Student: A tyrosine stands out at this site, amid leucines and charged side chains. It belongs to our target, a manganese transport regulator from Coriobacteriia, or possibly one domain of it.

The target sequence is MLGTSGEDYIKAVLVLRTELGYCRNIDISTLLDVSKASVTRALANLSSCGLIDMVNHDVRLTPEGERLATAILEKYRFFERLLRDAGVDGRIALEEACRMEHCLSEDSFRKLLRYLGG

The starting design, a 91-residue minibinder, is DEDDEDDEDDEDDEDDEDEDEENGSFSFTIKRLLFRIALEYLRSGGNSSSSEYVEKAMEELFKRFGLSPEEKEQARKLFEKLLRKKRKRRQ

Predicted starting complex, target first:
């Protein structure tokens, strides 16, 4: 349902709303450096999944969308920090954290955290 | 106010669509940091103190992630693009 690309888009919506107080398609296109056509398609998919709503060109997260975007961003940050603490080079840590984020479901990530933290 | 450029954003949107076909895209973290730096610069009015913030923040980004000279130039281009897009929308 929500694939690798979709995870990047929903993270972008959360970040933009936090930084700007609003989120428009052009802001997403700018942040992610992708075409506006790609943004339109991705947002239609997110909307069909019940993760965003469009109100007067403002992209808003539904409660489920906000929960999911927050979890995805936390997952990404966790792996980046973990890899850097393990001594992985910063650039590589960013690349591999992104791949790990996209490869792990939220449920798997929560279970992994419990296992690692006790 | 009806002058908040809701209709005039169409012109800026057209510019957005004709950006290069950038393929050497950076990770989400780097793009997010560049976007944030651009916002802080614009929020501060683009004065000399804001320029010093940008220079320092960009150096930290380059150092932290080990960007090559080519990647630094690509990041600078992306930063200027972000500034241009956001500045136009606020006008």

How do they fit together?

Tutor: Structures and changes in binding here all come from a computer model, with nothing measured at the bench. That tyrosine is the target's Tyr76, which hydrogen-bonds to the binder's Thr29. The binder's second helix lies against target residues including Val15, Leu32 and Leu94, while its third and fourth helices meet the flanks. Each trial makes replacements in the incumbent, the best binder so far.

Student: What comes of glutamine in place of Asp13, methionine in place of Glu14 and lysine in place of Leu39?

Tutor: Predicted binding is greatly reduced, and the model finds no reliable arrangement for the pair. The binder's Asp13 and Glu14 are loop residues with little or no contact, but Leu39, in the second helix, rests against the target's Leu20. A charge probably suits that greasy neighbour poorly. The starting design stays.

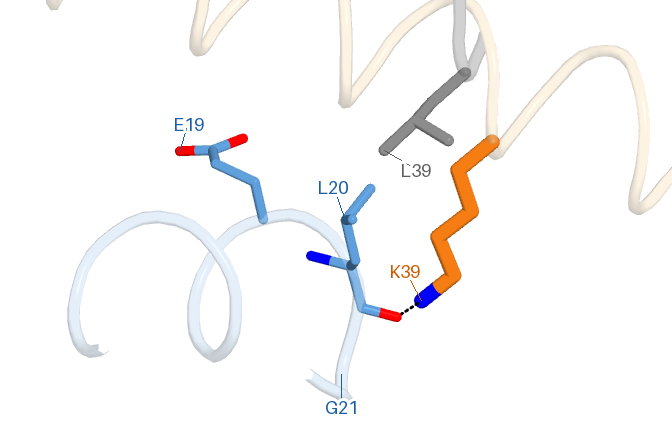
Lysine in place of Leu39 near target Glu19, Leu20 and Gly21, with the old side chain gray, the new orange and the target's residues blue. Throughout, dashed lines are the polar contacts of just the one model drawn; some don't hold up in repeat predictions, and the text doesn't count them.

Student: And aspartate in place of Glu71, with histidine in place of both Arg89 and Arg90?

Tutor: This trial is predicted to strengthen binding, and becomes the incumbent. In the fourth helix, the binder's Arg89 pairs with the target's Asp27 but also sits near the target's positive Arg24. Histidine gives up both while still touching the target's Ile26, so relief of repulsion may help. The binder's Asp71 preserves a salt bridge to the target's Arg91, and position 90 makes no lasting contact either way.

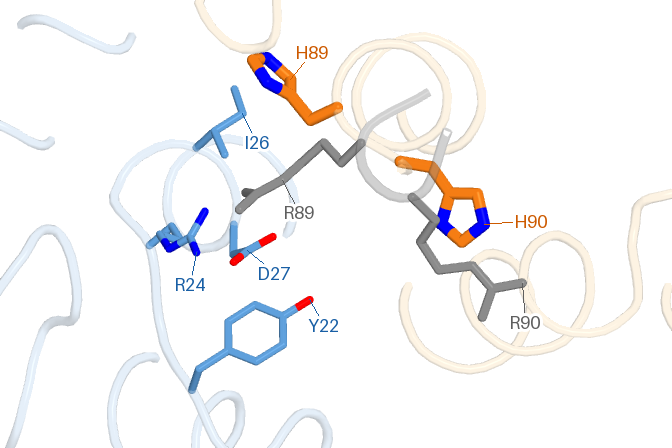
Histidines in place of Arg89 and Arg90, with target Tyr22, Arg24, Ile26 and Asp27.

Student: What about tryptophan in place of Glu8 and tyrosine in place of Phe28?

Tutor: The predicted effect is strongly negative, with no dependable docking, so neither is kept. The binder's Glu8 lies in a loop clear of the target, whereas Phe28, in the second helix, nestles among the target's Lys11, Ala12, Val15 and Leu32. That largely nonpolar hollow may offer a hydroxyl neither room nor a partner.

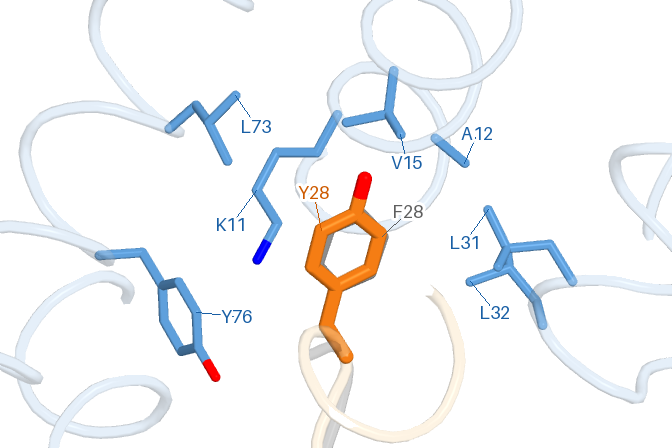
Tyrosine in place of Phe28, with target residues including Lys11, Ala12, Val15 and Leu32.

Student: Suppose we take lysine in place of Asp15, lysine in place of Arg43 and proline in place of Phe65?

Tutor: The variant is far less likely to bind, by the model, which cannot place it with confidence. The incumbent stands. The binder's Asp15 lies against the target's Lys36, where another lysine could be repelled, and Arg43 only grazes the target. Phe65, in the third helix, covers the target's Gly90 and Leu94 and makes a backbone hydrogen bond with its Arg91. Proline removes the ring and may distort that backbone.

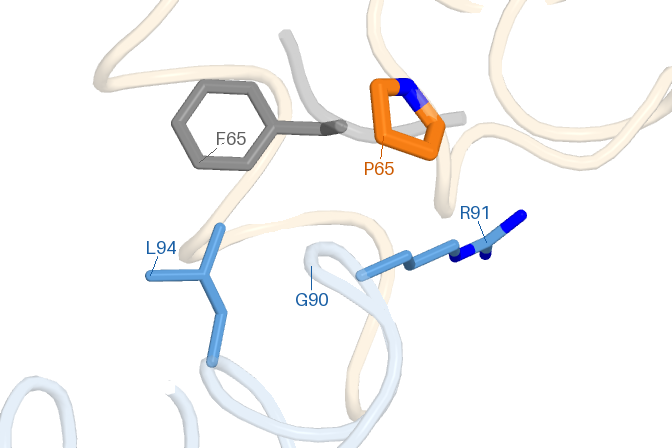
Proline in place of Phe65, laid onto the earlier pose, with target Gly90, Arg91 and Leu94.

Student: How does glutamine in place of Asp9 fare with methionine in place of Lys85?

Tutor: Predicted binding is reduced, so both are dropped. Position 9 loses only a glancing contact. The binder's Met85, in the fourth helix, adds the target's Asp27 to its existing neighbour Thr30, but the binder shifts. Despite new packing elsewhere, its Lys86 loses a salt bridge to that aspartate and its His89 leaves the target's Ile26. This acidic spot may prefer lysine nearby.

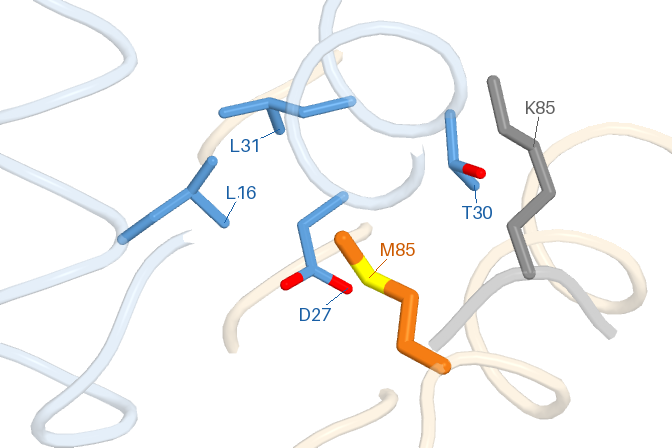
Methionine in place of Lys85, the old binder laid onto the new pose, with target Leu16, Asp27, Thr30 and Leu31.

Student: What follows from leucine in place of Gly24, asparagine in place of Ser27 and methionine in place of Leu82?

Tutor: Predicted binding is greatly improved, and all three enter the incumbent. Just before the second helix, the binder's Asn27 keeps serine's contact with the target's Leu94 and adds hydrogen bonds to that residue's backbone and to the target's Tyr76. Flexible Met82, in the fourth helix, reaches the target's Leu31 as well as Thr30. The binder's Leu24 merely brushes the target's Asp33. Longer reach plausibly helps, though the credit cannot be divided.

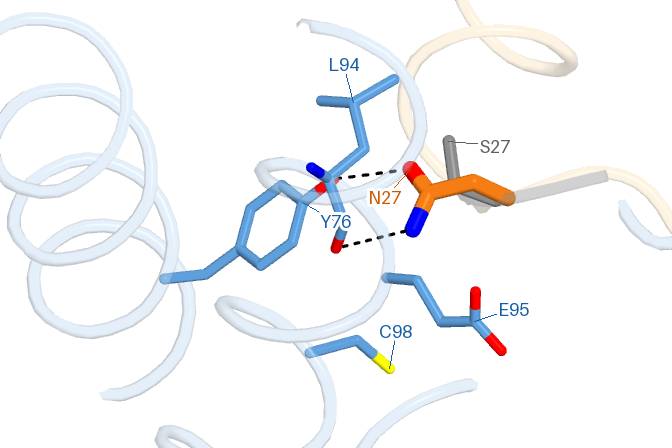
Asparagine in place of Ser27, with target Tyr76, Leu94, Glu95 and Cys98.

Student: And glycine in place of Arg43 with aspartate in place of Arg64?

Tutor: Predicted binding is essentially unchanged, so the incumbent remains. The binder shifts, and its position 43, in the second helix, loses a hydrogen bond to the backbone of the target's Glu19. In the third helix, the binder's Asp64 swaps repulsion from the target's Arg84 for a hydrogen bond involving backbone. The effects may cancel, or both may be small.

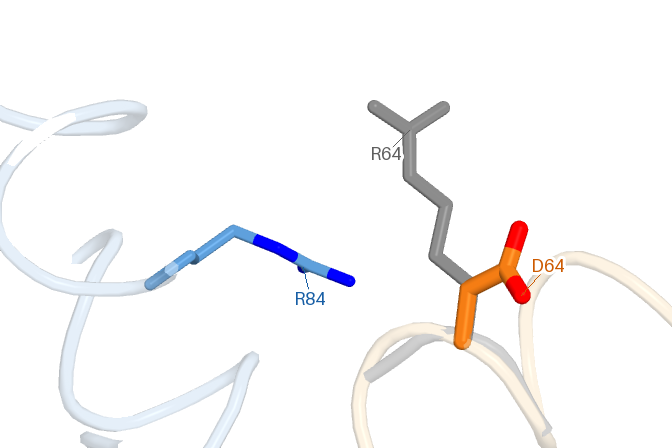
Aspartate in place of Arg64, with target Arg84.

Student: What about proline in place of Thr29 and tyrosine in place of Phe65?

Tutor: This variant is more likely to bind, by the model, and takes over as incumbent. The binder's Pro29 gives up threonine's hydrogen bond but lies against the target's Tyr76, Leu94 and now Cys98. Proline is often comfortable in a helix's first turn, as here. The binder's Tyr65 retains only the target's Leu94, while its Arg64 gains a salt bridge to the target's Glu80. The binder's Asn27 trades its hydrogen bonds for contact with that same cysteine, so close fit may matter more here than polar bonds.

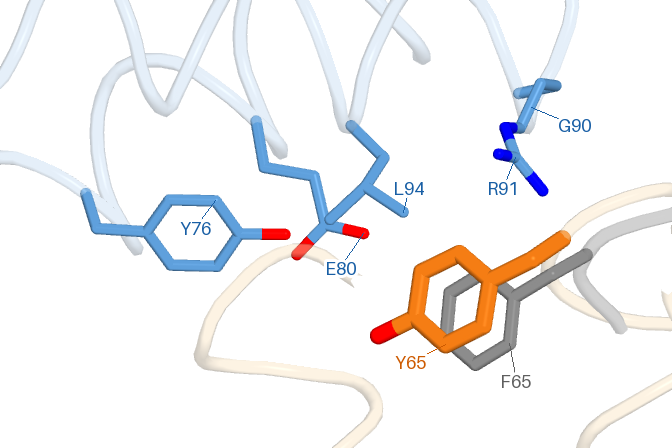
Tyrosine in place of Phe65, with target Tyr76, Glu80, Gly90, Arg91 and Leu94.

Student: How about glutamate in place of Asp9, tryptophan in place of Phe26 and histidine in place of Tyr65?

Tutor: The trial is predicted to weaken binding sharply, and is set aside. Position 9 stays out of contact, the binder's Trp26 newly touches the target's Glu95, and its His65 still meets the target's Leu94. But the binder moves, gaining some packing while losing the target's Cys98 and the salt bridge to its Glu80. Either the bulkier loop residue or the smaller, more polar ring could cause that.

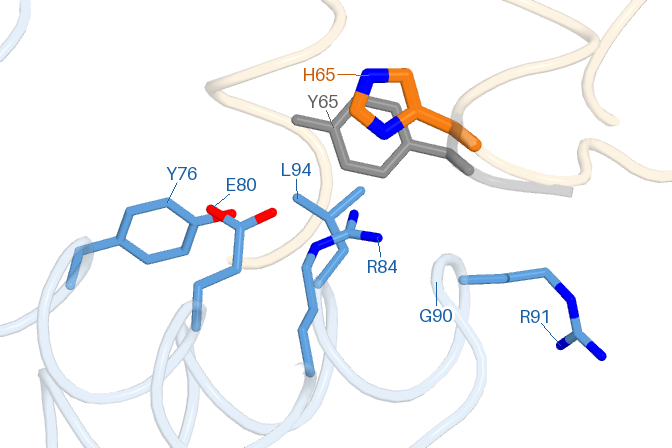
Histidine in place of Tyr65, with target residues including Tyr76, Glu80 and Leu94.

Student: What happens with proline in place of Phe28, valine in place of Arg32 and methionine in place of Leu67?

Tutor: Predicted binding is drastically reduced, no trustworthy complex emerges, and the incumbent holds. Proline cannot fill the hollow as the binder's Phe28 does, which may outweigh removing Arg32 from near the target's positive Arg77. The binder's Arg32 also touches the target's Val15, and Leu67, in a loop, touches the target's Arg91, so other losses are possible.

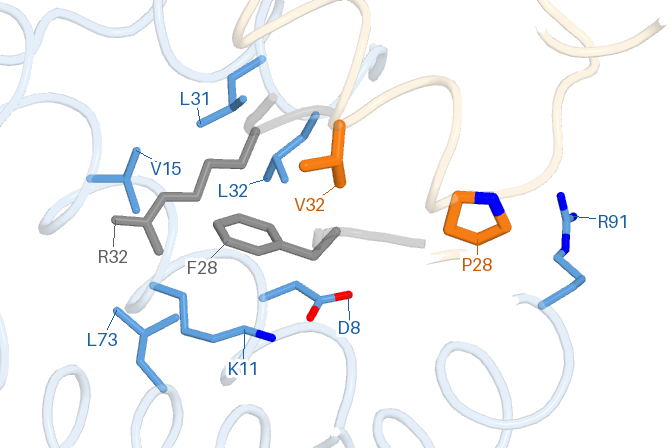
Proline in place of Phe28 and valine in place of Arg32, laid onto the earlier pose, with target residues including Lys11, Val15 and Leu32.

Student: And lysine in place of Glu5, phenylalanine in place of Lys31 and alanine in place of Arg32?

Tutor: The predicted effect is heavily negative, the placement is uncertain, and none is kept. The binder's Glu5 has no regular partner. Its Lys31, in the second helix, lies along the target's Leu32 and hydrogen-bonds to its backbone, which a phenyl ring cannot do. Alanine at 32 may also be too short to cover the target's Val15.

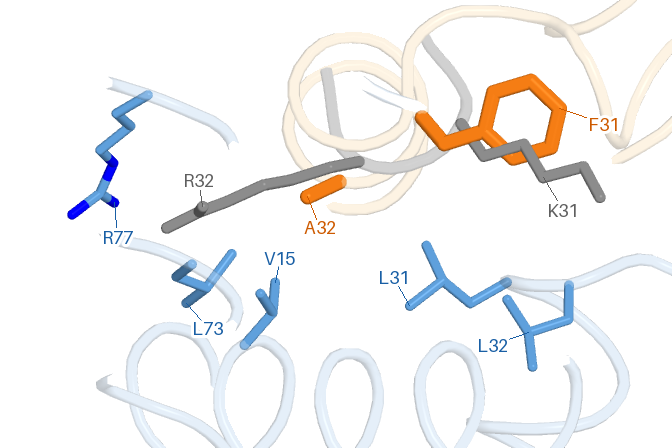
Phenylalanine in place of Lys31 and alanine in place of Arg32, with target Val15, Leu31, Leu32, Leu73 and Arg77.

Student: What of glutamine in place of Glu5, asparagine in place of Asp9 and lysine in place of Leu78?

Tutor: By the model, this variant is much less likely to bind, and it has no convincing pose. The incumbent stays. The binder's Glu5 and Asp9 make no lasting contacts, and its Leu78, in the fourth helix, touches the target's Asp33, which lysine might have suited. The contacts do not explain this result.

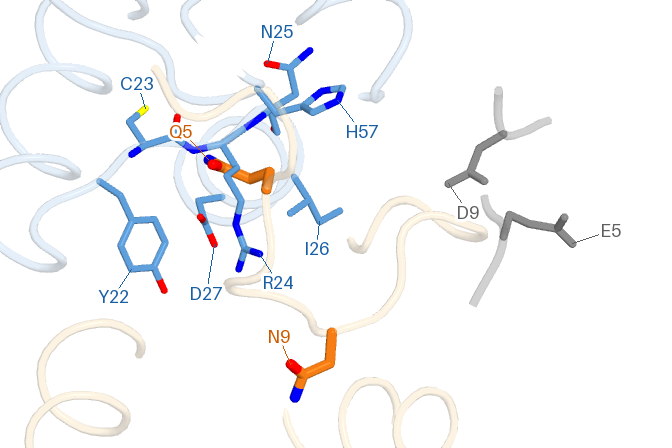
Glutamine in place of Glu5 and asparagine in place of Asp9, laid onto the earlier pose, with target residues including Tyr22, Arg24 and Asp27.

Student: Suppose we have isoleucine in place of Pro29, glutamine in place of Asp71 and isoleucine in place of His89?

Tutor: That is predicted to weaken binding, so it goes no further. The binder's Ile29 keeps the target's Tyr76 and Leu94 but loses Cys98. Neutral Gln71 only skims the target's Arg91, while Ile89 still meets the target's Ile26. The binder's Asn27 regains its bond to the target's Tyr76, but its Arg64 parts from the target's Glu80. The lost salt bridges and cysteine contact probably outweigh that gain.

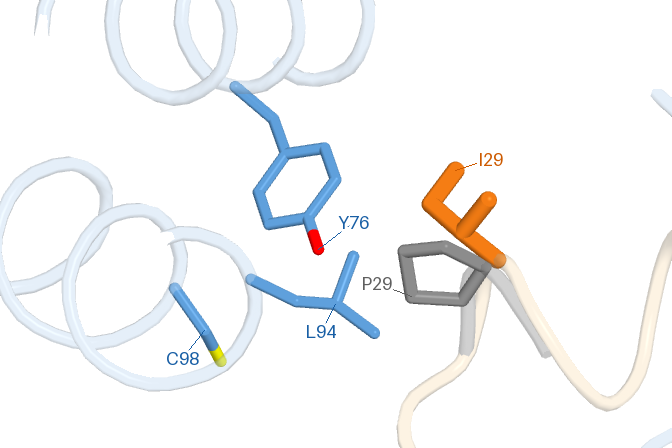
Isoleucine in place of Pro29, with target Tyr76, Leu94 and Cys98.

Student: What about alanine in place of Leu24, tyrosine in place of Phe28 and serine in place of Arg43?

Tutor: Predicted binding is severely reduced, without a credible docking, and the incumbent is retained. The binder's Leu24 hardly meets the target, and losing Arg43 is tolerated in the earlier glycine trial. Suspicion therefore falls again on a hydroxyl in the hollow beside the target's Val15.

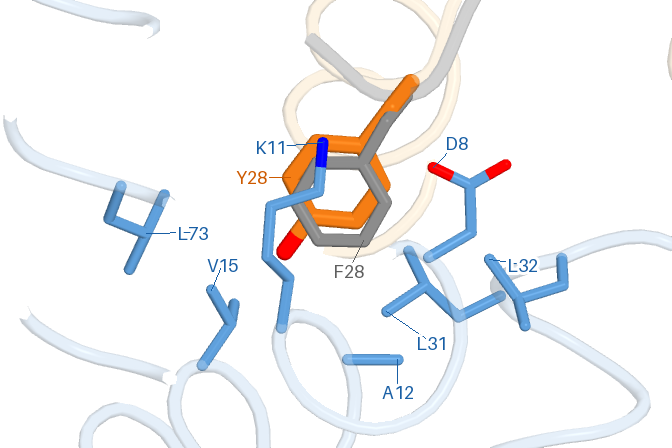
Tyrosine in place of Phe28, with target residues including Asp8, Ala12, Val15 and Leu32.

Student: And glutamate in place of Phe28 with tryptophan in place of Met82?

Tutor: The predicted effect is large and negative, and the model cannot settle on a complex. Both are discarded. Glutamate would bury a charge in that same hollow, and a rigid tryptophan may not fit where the binder's Met82 meets the target's Thr30 and Leu31.

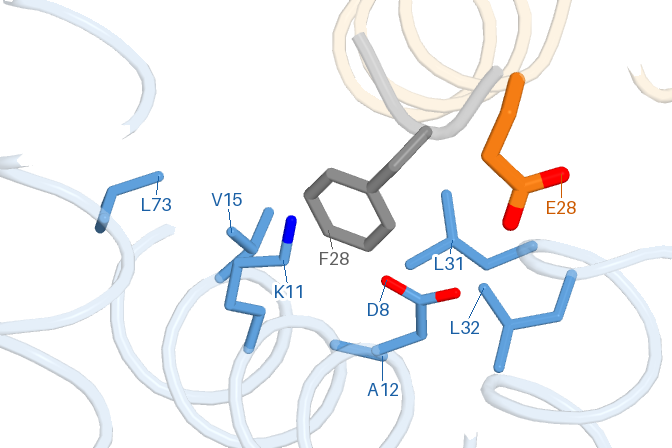
Glutamate in place of Phe28, with target residues including Lys11, Ala12, Val15 and Leu32.

Student: How does alanine do in place of both Arg64 and Gly66?

Tutor: The pair is predicted to weaken binding greatly, leaving the incumbent in place. The binder's Ala64 keeps a backbone hydrogen bond to the target's Arg84 but loses side-chain contact with it and the salt bridge to the target's Glu80. That bridge is absent when aspartate is tolerated here, so it may matter only in the newer arrangement. Alternatively, alanine at 66, which loses a faint touch on the target's Arg91, may strain a turn that needs glycine. A new backbone bond from the binder's Tyr65 to that arginine does not compensate.

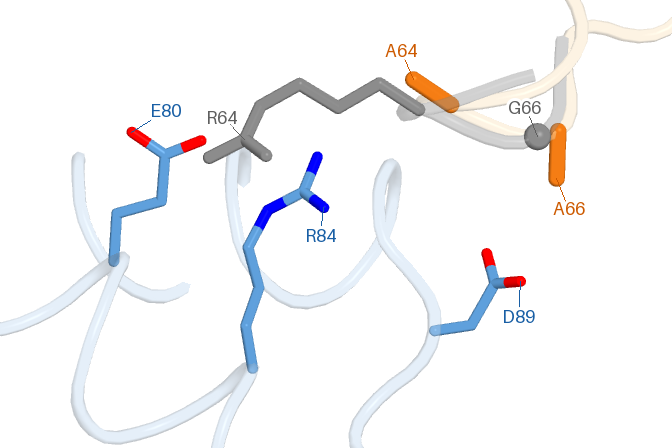
Alanines in place of Arg64 and Gly66, with target Glu80, Arg84 and Asp89.

Student: What about alanine in place of Arg43, isoleucine in place of Leu67 and glycine in place of Met82?

Tutor: The variant is far less likely to bind, by the model, and no placement is reliable. None is kept. Glycine at the binder's position 82 removes the side chain covering the target's Thr30 and Leu31 and may loosen the helix. That seems a likelier cause than losing Arg43, though reshaping the binder's Leu67 beside the target's Arg91 could contribute.

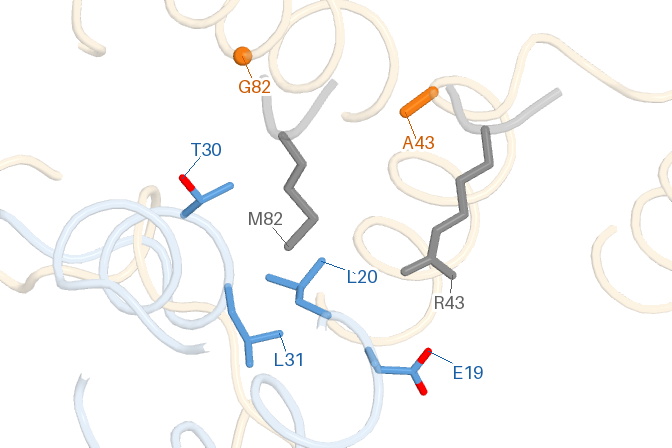
Alanine in place of Arg43 and glycine in place of Met82, laid onto the earlier pose, with target Glu19, Leu20, Thr30 and Leu31.

Student: Which design comes out best?

Tutor: The incumbent carrying Leu24, Asn27, Pro29, Tyr65, Asp71, Met82, His89 and His90. Its predicted binding is greatly improved over the start, and its interface is modelled with confidence.

Its sequence is DEDDEDDEDDEDDEDDEDEDEENLSFNFPIKRLLFRIALEYLRSGGNSSSSEYVEKAMEELFKRYGLSPEDKEQARKLFEKMLRKKRKHHQ

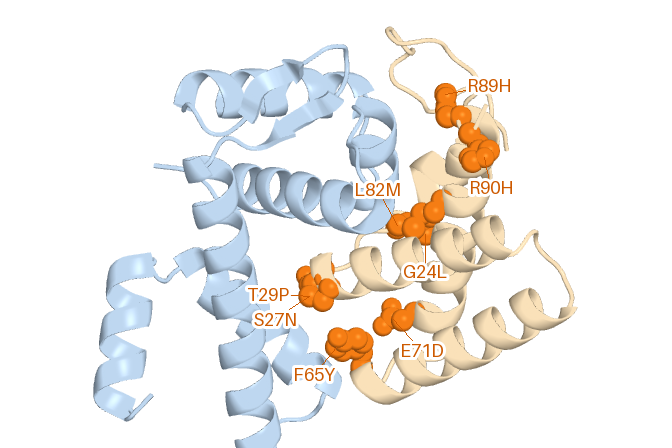
The whole final complex, target pale blue and binder pale orange, with side chains that differ from the start as orange spheres.

Student: So what does this target want from a binder?

Tutor: No replacement is tested alone, so these are inferences. The predictions favor a close, largely nonpolar fit along the binder's second helix: phenylalanine at 28 in the hollow by the target's Val15 and Leu32, proline at 29 against its Tyr76, Leu94 and Cys98, and leucine at 39 on its Leu20. Asparagine at binder position 27, a large aromatic ring at 65 and methionine at 82 extend that surface.

Around it, they favor matched polar partners: binder Lys31 for the target's Leu32 backbone, Arg64 for its Glu80, an acid at 71 for its Arg91, and Lys86 for its Asp27, with histidine rather than arginine at 89 near its Arg24. They disfavor polar groups or proline at binder position 28, a charge at 39, very large or absent side chains at 82, and added bulk that displaces the binder from the target's Cys98.